The target is streptogramin A acetyltransferase.

Target sequence: MAVFLVRMNGLIKKIFKKKEIKEVTTEPPFFTKDVYNNLPYIIGDYTYGKPIVLHWGEKANLYIGKFCSIADNVTIFLGGNHRTDWVSTYPFNVLTDFFPEAGEITGHPSTKGDVIIGNDVWIGHGATILSGVKIGDGAVVGAGAVVTKDVLPYEIVAGNPAKHIKMRFNEEQVSKLLDIKWWDWPVDKIKLNVFLLTSSNLENFIENHTQCNSE

Starting nanobody, numbered sequentially like the target: QVQLVESGGGLAKPGGSLRLSCVATGTFDELGPMGWYRQAPGKDRELVAEISKGGNTNYADSVKGRFTISRDDAKNAVYLQMSDLKSEDTAVYYCNIIEIKRIENGFSWTTYWGQGTRVTVSS

A model of the two together, with the target as the first chain:
Amino acid sequence: MAVFLVRMNGLIKKIFKKKEIKEVTTEPPFFTKDVYNNLPYIIGDYTYGKPIVLHWGEKANLYIGKFCSIADNVTIFLGGNHRTDWVSTYPFNVLTDFFPEAGEITGHPSTKGDVIIGNDVWIGHGATILSGVKIGDGAVVGAGAVVTKDVLPYEIVAGNPAKHIKMRFNEEQVSKLLDIKWWDWPVDKIKLNVFLLTSSNLENFIENHTQCNSE
Amino acid sequence: QVQLVESGGGLAKPGGSLRLSCVATGTFDELGPMGWYRQAPGKDRELVAEISKGGNTNYADSVKGRFTISRDDAKNAVYLQMSDLKSEDTAVYYCNIIEIKRIENGFSWTTYWGQGTRVTVSS
């Protein structure tokens, strides 16, 4: 616990008060779907976080699944791509107040398409998601990562540009979790299983919820 | 469930052309992004091209200007027109289609993969 100390009458106590661990607040709107209720984004239940979503009219969509944990300062781009294959990257056709000669030019800025984030995804503090990226169920995006390509289900990526770090689980386990899809269960079933969901008992969880062939 | 039926692969000469087709059949809600991936022997699967519901496209650098992706939503199909083929394009090509299901308070999405169609470019 690092604390910056300033020696003044009473100031040290105020600084320590400001450095105390804050309680998690769930005051409405807390869930991401409620924060963005009036926007055309499709956001699943129980996802929390307030990502900054940037676009300039490119018409790309944003889809975020259920039970995602989106940390502070996450930015999601739905567009804003400048043309690096044109002579200039400058958006003359957007700035027609200054460059009316460009008023009929189209195709700049652009987008690489929709951003689609699955279920049970953790997006770390300060991460950036570029347009057209798909992030699979159960994936993890490290803090400060710049995600320029799709992320596999249950893959961990980090860095700028984000690169593969590891899979959370082996291929068989991932396949079974994707069949189970616990995030789609009725909420009462999820509540009954929270002790397994919040544990390292993956094989027990899989065994209890894998399709059974017994008669 | 969505089943993907791929066609159009085969043998081509360098500089030649092929057109890959992938048709989604079965029971599904909404088809979102569609795309083509490829896997050469001993290599990881890589993105070749993708196209969003709104028609925005994204291409791997190695195929820009040679390949064109398109979709036909009435037929639930995605196509890859491959031109100026090179030996480096030899791979198994996989169709990828994402189904988006709207649910009461959100959505879910599922990725479907085709079985693969082989493209061989040889002199």

All structures here are modeled, so each effect on binding is a prediction rather than a measurement.

## Round 1

With E50D in CDR2 and F107I in CDR3, the nanobody ranks worse. In the parent sequence, E50 forms a salt bridge with target K134, and F107 lies against target I42, Y63, I64 and G65. Aspartate has less reach and isoleucine lacks the flat ring, so either could matter, but the variant cannot be placed reliably.

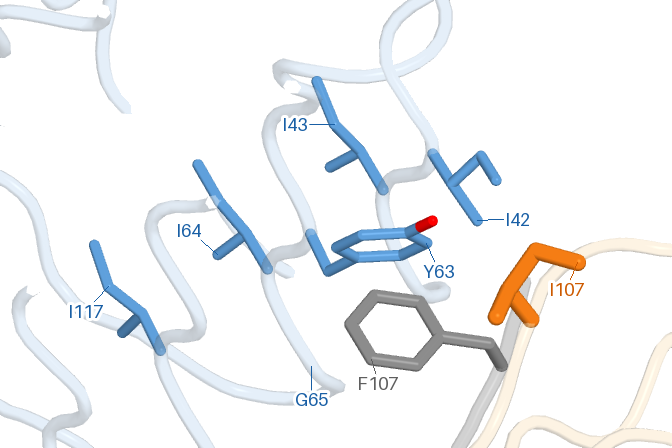
F107I beside target I42, Y63 and I64, with the old side chain gray, the new one orange and target residues blue. Throughout, dashed lines are the polar contacts of just the one model drawn; the discussion ignores those that don't recur across predictions.

## Round 2

G106V and F107T, both in CDR3, are predicted to weaken binding. Binder G106 only grazes target G44. Valine restricts a flexible backbone position, while threonine is small and polar for the largely nonpolar site of F107. No dependable pose emerges to test either explanation.

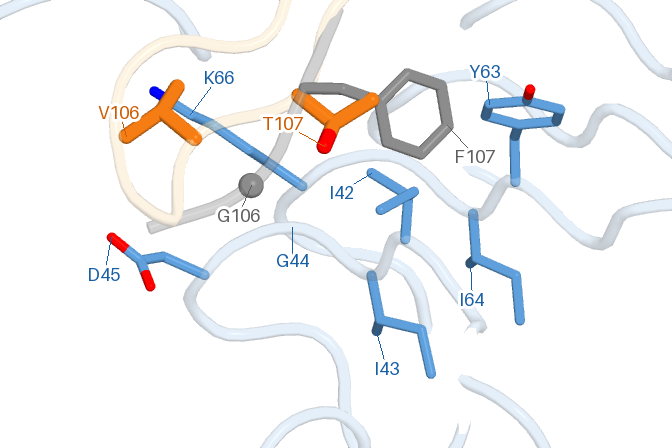
G106V and F107T near target I42, G44 and Y63, with the variant overlaid on the earlier pose.

## Round 3

Predicted affinity falls with N105R and F107L. Binder N105, in CDR3, rests against target D45, where arginine might seem a natural partner, and leucine keeps position 107 hydrophobic. The placement is too uncertain to show what either does.

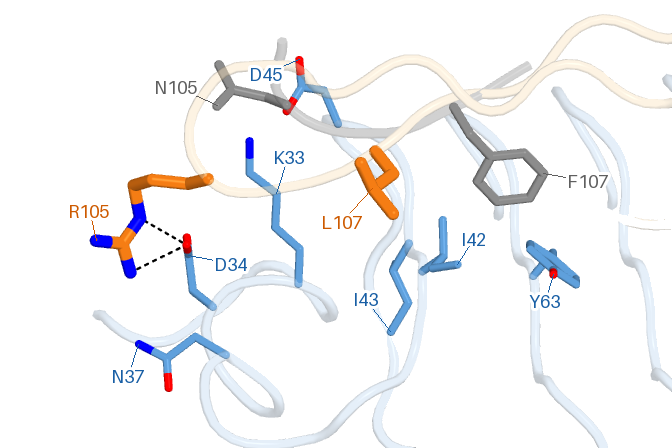
N105R and F107L with target D34, I42, D45 and Y63.

## Round 4

Combining E30V, G106S and F107L also ranks worse. Binder E30, in CDR1, and G106 only brush target Y63 and G44, respectively. Losing the well-packed F107 is the likelier cost, though the model offers no trustworthy pose.

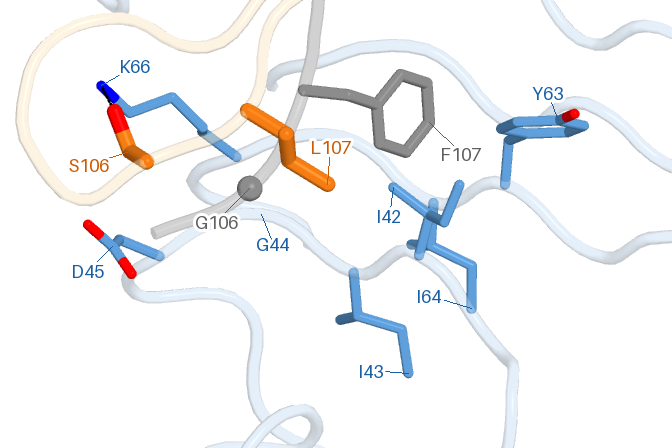
G106S and F107L near target I42, G44 and Y63.

## Round 5

The CDR3 swaps R102Y, F107M and S108I are expected to reduce affinity. Binder R102 leans on target I42, and S108 hardly reaches target D184. Flexible methionine may be a poor substitute for a rigid ring, but the new contacts are unresolved. The starting nanobody remains the parent sequence.

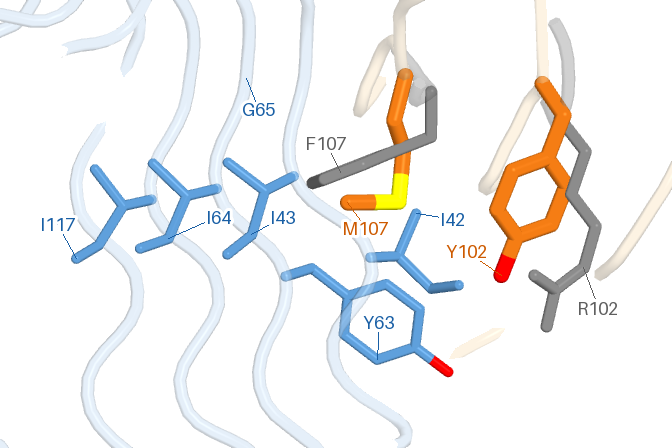
R102Y and F107M around target I42 and Y63, with the variant superimposed on the earlier pose.

## Round 6

With D29E and G32L in CDR1 and I98L in CDR3, the nanobody is predicted to bind much more tightly. Binder G32 had no stable contact, whereas leucine rests against target Y63. Binder residue 98 shifts from target K134 to I116, and residue 29 stays out of contact.

Elsewhere, binder W109 gains a hydrogen bond to target D137, while binder P33 leaves target I116 and binder T110 loses its hydrogen bond to target K181. Better nonpolar coverage of the strand residues Y63 and I116 plausibly explains the gain, though no swap is isolated. All three carry forward.

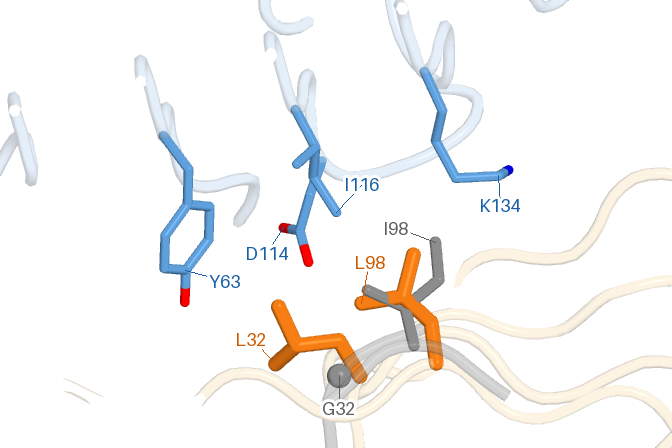
G32L and I98L beside target Y63, I116 and K134.

## Round 7

L32F, S52R and S108E bring a steep fall in predicted affinity, with no reliable pose. Phenylalanine may crowd target Y63 where leucine fits. Arginine adds bulk in CDR2, where serine just touches target G113, and glutamate could be repelled by target D184.

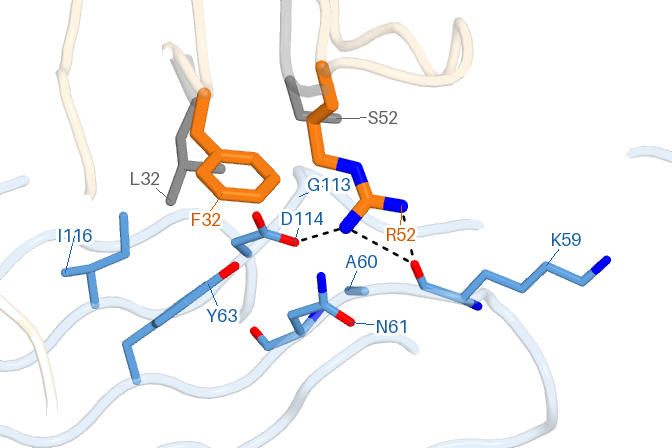
L32F and S52R near target K59, Y63 and G113.

## Round 8

The pair L98M and S108T ranks worse. Binder M98 keeps target I116 and adds K134, T108 skims target D184, and binder P33 regains target I116. These contacts do not explain the decline.

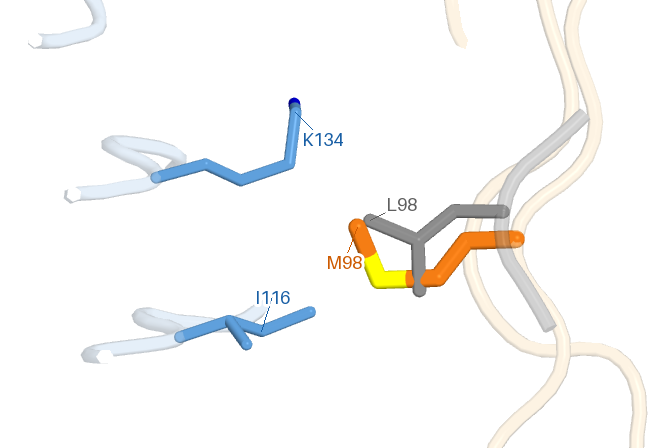
L98M with target I116 and K134.

## Round 9

L98A with F107L is predicted to bind far more weakly. Binder L98 and F107 both touch target I116 in the parent sequence, so shrinking them together probably leaves that hydrophobic patch poorly covered. The variant's own pose is uncertain.

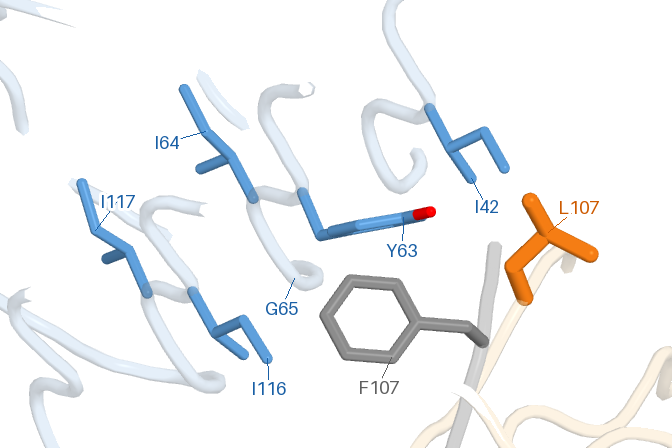
F107L among target I42, Y63, I64 and I116.

## Round 10

Predicted affinity rises with L31I and S108R. Binder residue 31, in CDR1, makes no lasting contact before or after. Serine 108 had none either, but arginine reaches D184 on a target helix, lying against it and forming a salt bridge. That charge pair is the likelier source of the gain, and both swaps enter the parent sequence.

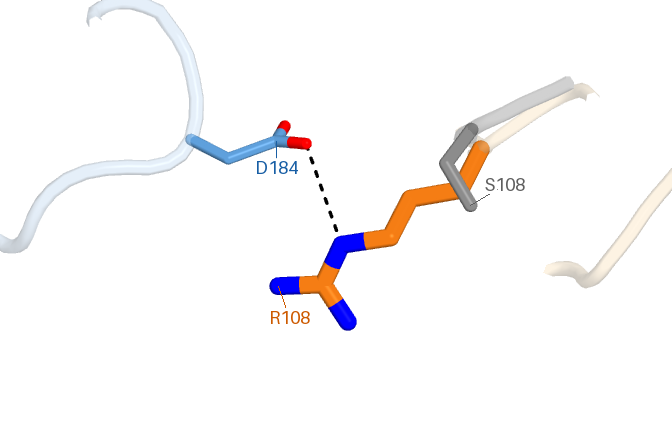
S108R and target D184.

## Round 11

E50S and F107Y together rank far worse. Serine gives up the charge that pairs with target K134. Tyrosine keeps the ring, but its hydroxyl may be hard to accommodate near target I42 and I64. Without a credible pose, neither can be singled out.

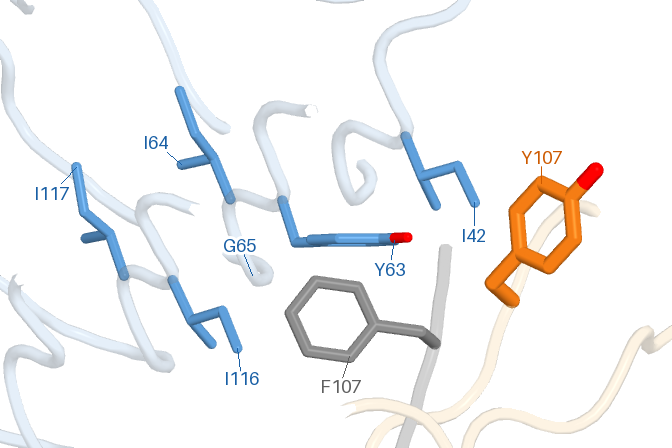
F107Y near target I42, Y63, I64 and I116.

## Round 12

P33L, L98M and N105D are expected to reduce affinity sharply. In CDR1, binder L33 adds target I116 to proline's contact with K134, and binder M98 stays on I116. Binder D105 retains the backbone hydrogen bond with target D45 and turns a hydrogen bond with target K66 into a salt bridge, but puts negative charge beside D45.

Meanwhile, binder F107 loses target I116, and binder W109 loses target G136 and its hydrogen bond to D137. Repulsion and poorer aromatic packing may outweigh the additions, which include a hydrogen bond from binder N56 to the target K59 backbone.

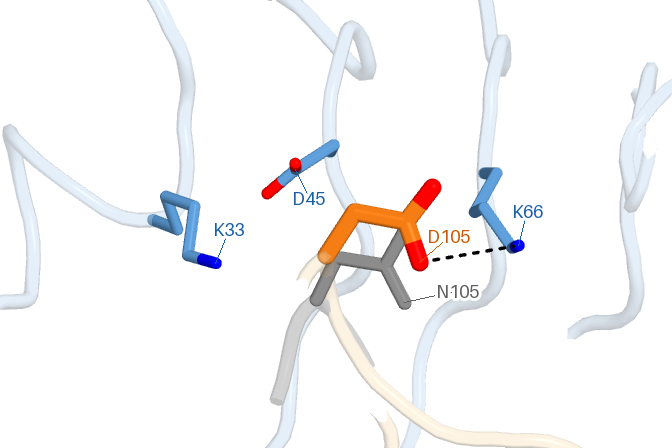
N105D with target K33, D45 and K66.

## Round 13

The nanobody carrying P33K and R108D ranks much worse. Binder K33 trades proline's contact with target K134 for a hydrogen bond to the target G132 backbone. Binder D108 faces target D184 with like charge, replacing attraction with repulsion. Binder E50 also loses its salt bridge, and L98 comes off target I116. The loss of both charge pairs probably outweighs new packing by binder L32 and N56.

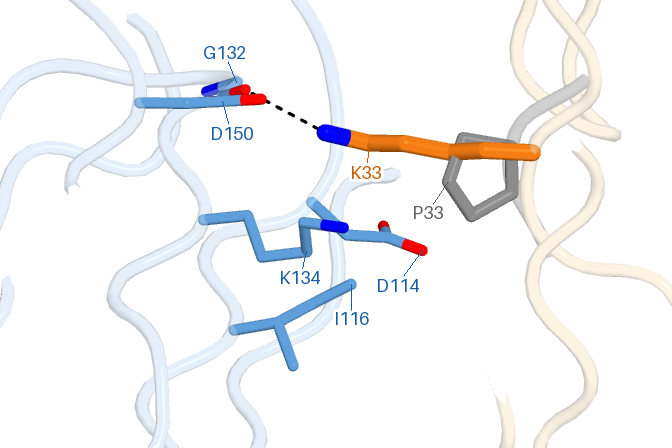
P33K near target G132, K134 and D150.

## Round 14

Reverting with L32G and R108S lowers predicted affinity greatly. Glycine no longer covers target Y63, serine cannot form the salt bridge with target D184, and binder W109 lets go of target D137. Gains elsewhere, including a hydrogen bond from binder E30 to target Y63, apparently do not compensate.

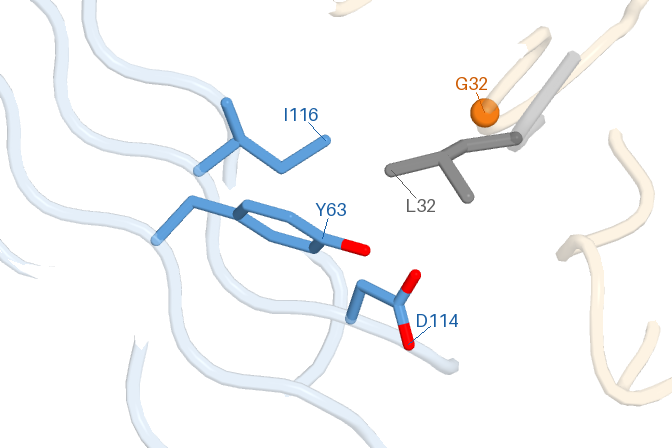
L32G beside target Y63 and I116.

## Round 15

L32G, N105R and R108T give a design predicted to bind much more weakly. The pose shifts, and binder R105 leaves target D45 for a salt bridge with D34 and a backbone hydrogen bond to K33. Binder T108 loses target D184, and G32 scarcely meets target Y63. Binder P33, L98 and W109 move onto that tyrosine as F107 leaves it. The new salt bridge seems poor compensation for the original arrangement.

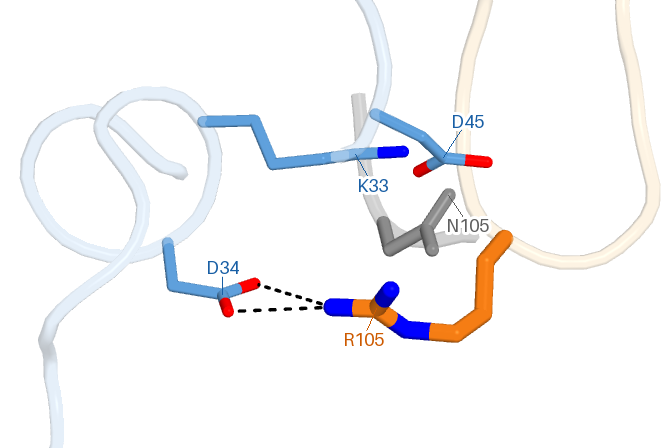
N105R near target K33, D34 and D45, with the old binder overlaid on the new pose.

## Round 16

G54A and R102I are expected to enhance affinity. In CDR2, alanine reaches target K59, where glycine made no consistent contact. In CDR3, isoleucine keeps arginine's contact with target I42, offering a compact nonpolar partner in place of a long charged one. Either could account for the gain, and both are kept.

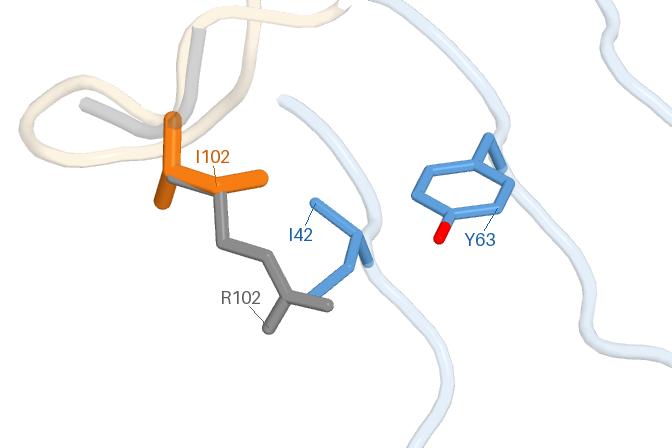
R102I beside target I42 and Y63.

## Round 17

Predicted affinity drops steeply with E50Y and S52H. Binder H52 fits against target G113 and D114, more contact than serine made. However, Y50 only grazes target G132 and K134, so the salt bridge is gone, and binder L98 also loses K134. Giving up this lysine is the probable cost, even though glutamate sat near the like charge of target D150.

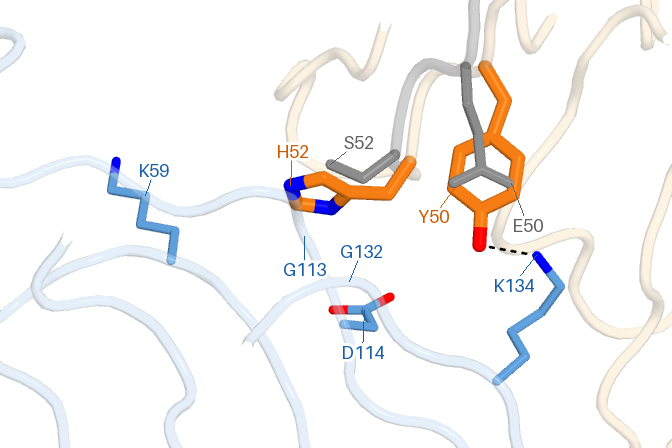
E50Y and S52H with target G113, D114, G132 and K134.

## Round 18

N56G with R108S ranks worse. Binder N56, in CDR2, lay along target T111 and G113, whereas glycine makes only glancing contact with that loop. Serine again gives up the salt bridge to target D184. Both losses may contribute.

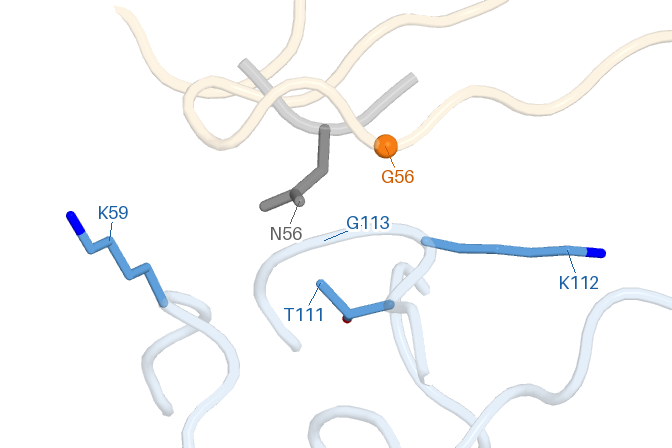
N56G near target T111, K112 and G113.

## What the predictions favor

The best design comes from round 16 and carries D29E, L31I, G32L, G54A, I98L, R102I and S108R. It has a confidently modeled interface and is predicted to bind far more tightly than the starting nanobody.

Final sequence: QVQLVESGGGLAKPGGSLRLSCVATGTFEEILPMGWYRQAPGKDRELVAEISKAGNTNYADSVKGRFTISRDDAKNAVYLQMSDLKSEDTAVYYCNILEIKIIENGFRWTTYWGQGTRVTVSS

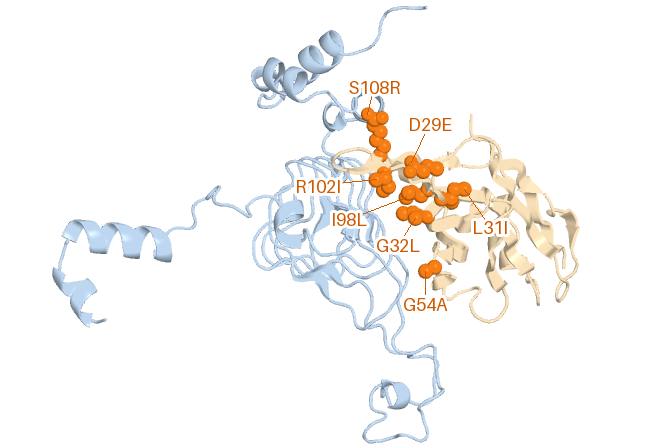
The final complex, with the target pale blue, the binder pale orange and side chains that differ from the start as orange spheres.

The predictions favor hydrophobic coverage of target I42, Y63 and I116. Binder F107 spans all three, supported by leucines at 32 and 98 and isoleucines at 100 and 102. Every variant replacing F107 ranks worse and lacks a reliable pose, though each has other swaps too. Binder W109, never varied, extends the patch from target I116 to D137, where it forms a hydrogen bond.

Around this core, the models favor an acid with glutamate's reach at binder 50 for target K134, and a long basic side chain at 108 for target D184. Neutral N105 holds the backbone of target D45, while binder A54 meets target K59, and binder N56 and N58 line the target loop from T111 to G113.

The choices to avoid, all inferred from combined swaps, are losing F107 or either salt bridge, placing an acid beside target D45 or D184, and replacing binder P33 or L32. Extra contacts elsewhere do not rescue predicted affinity in variants that disturb the core or these charge pairs.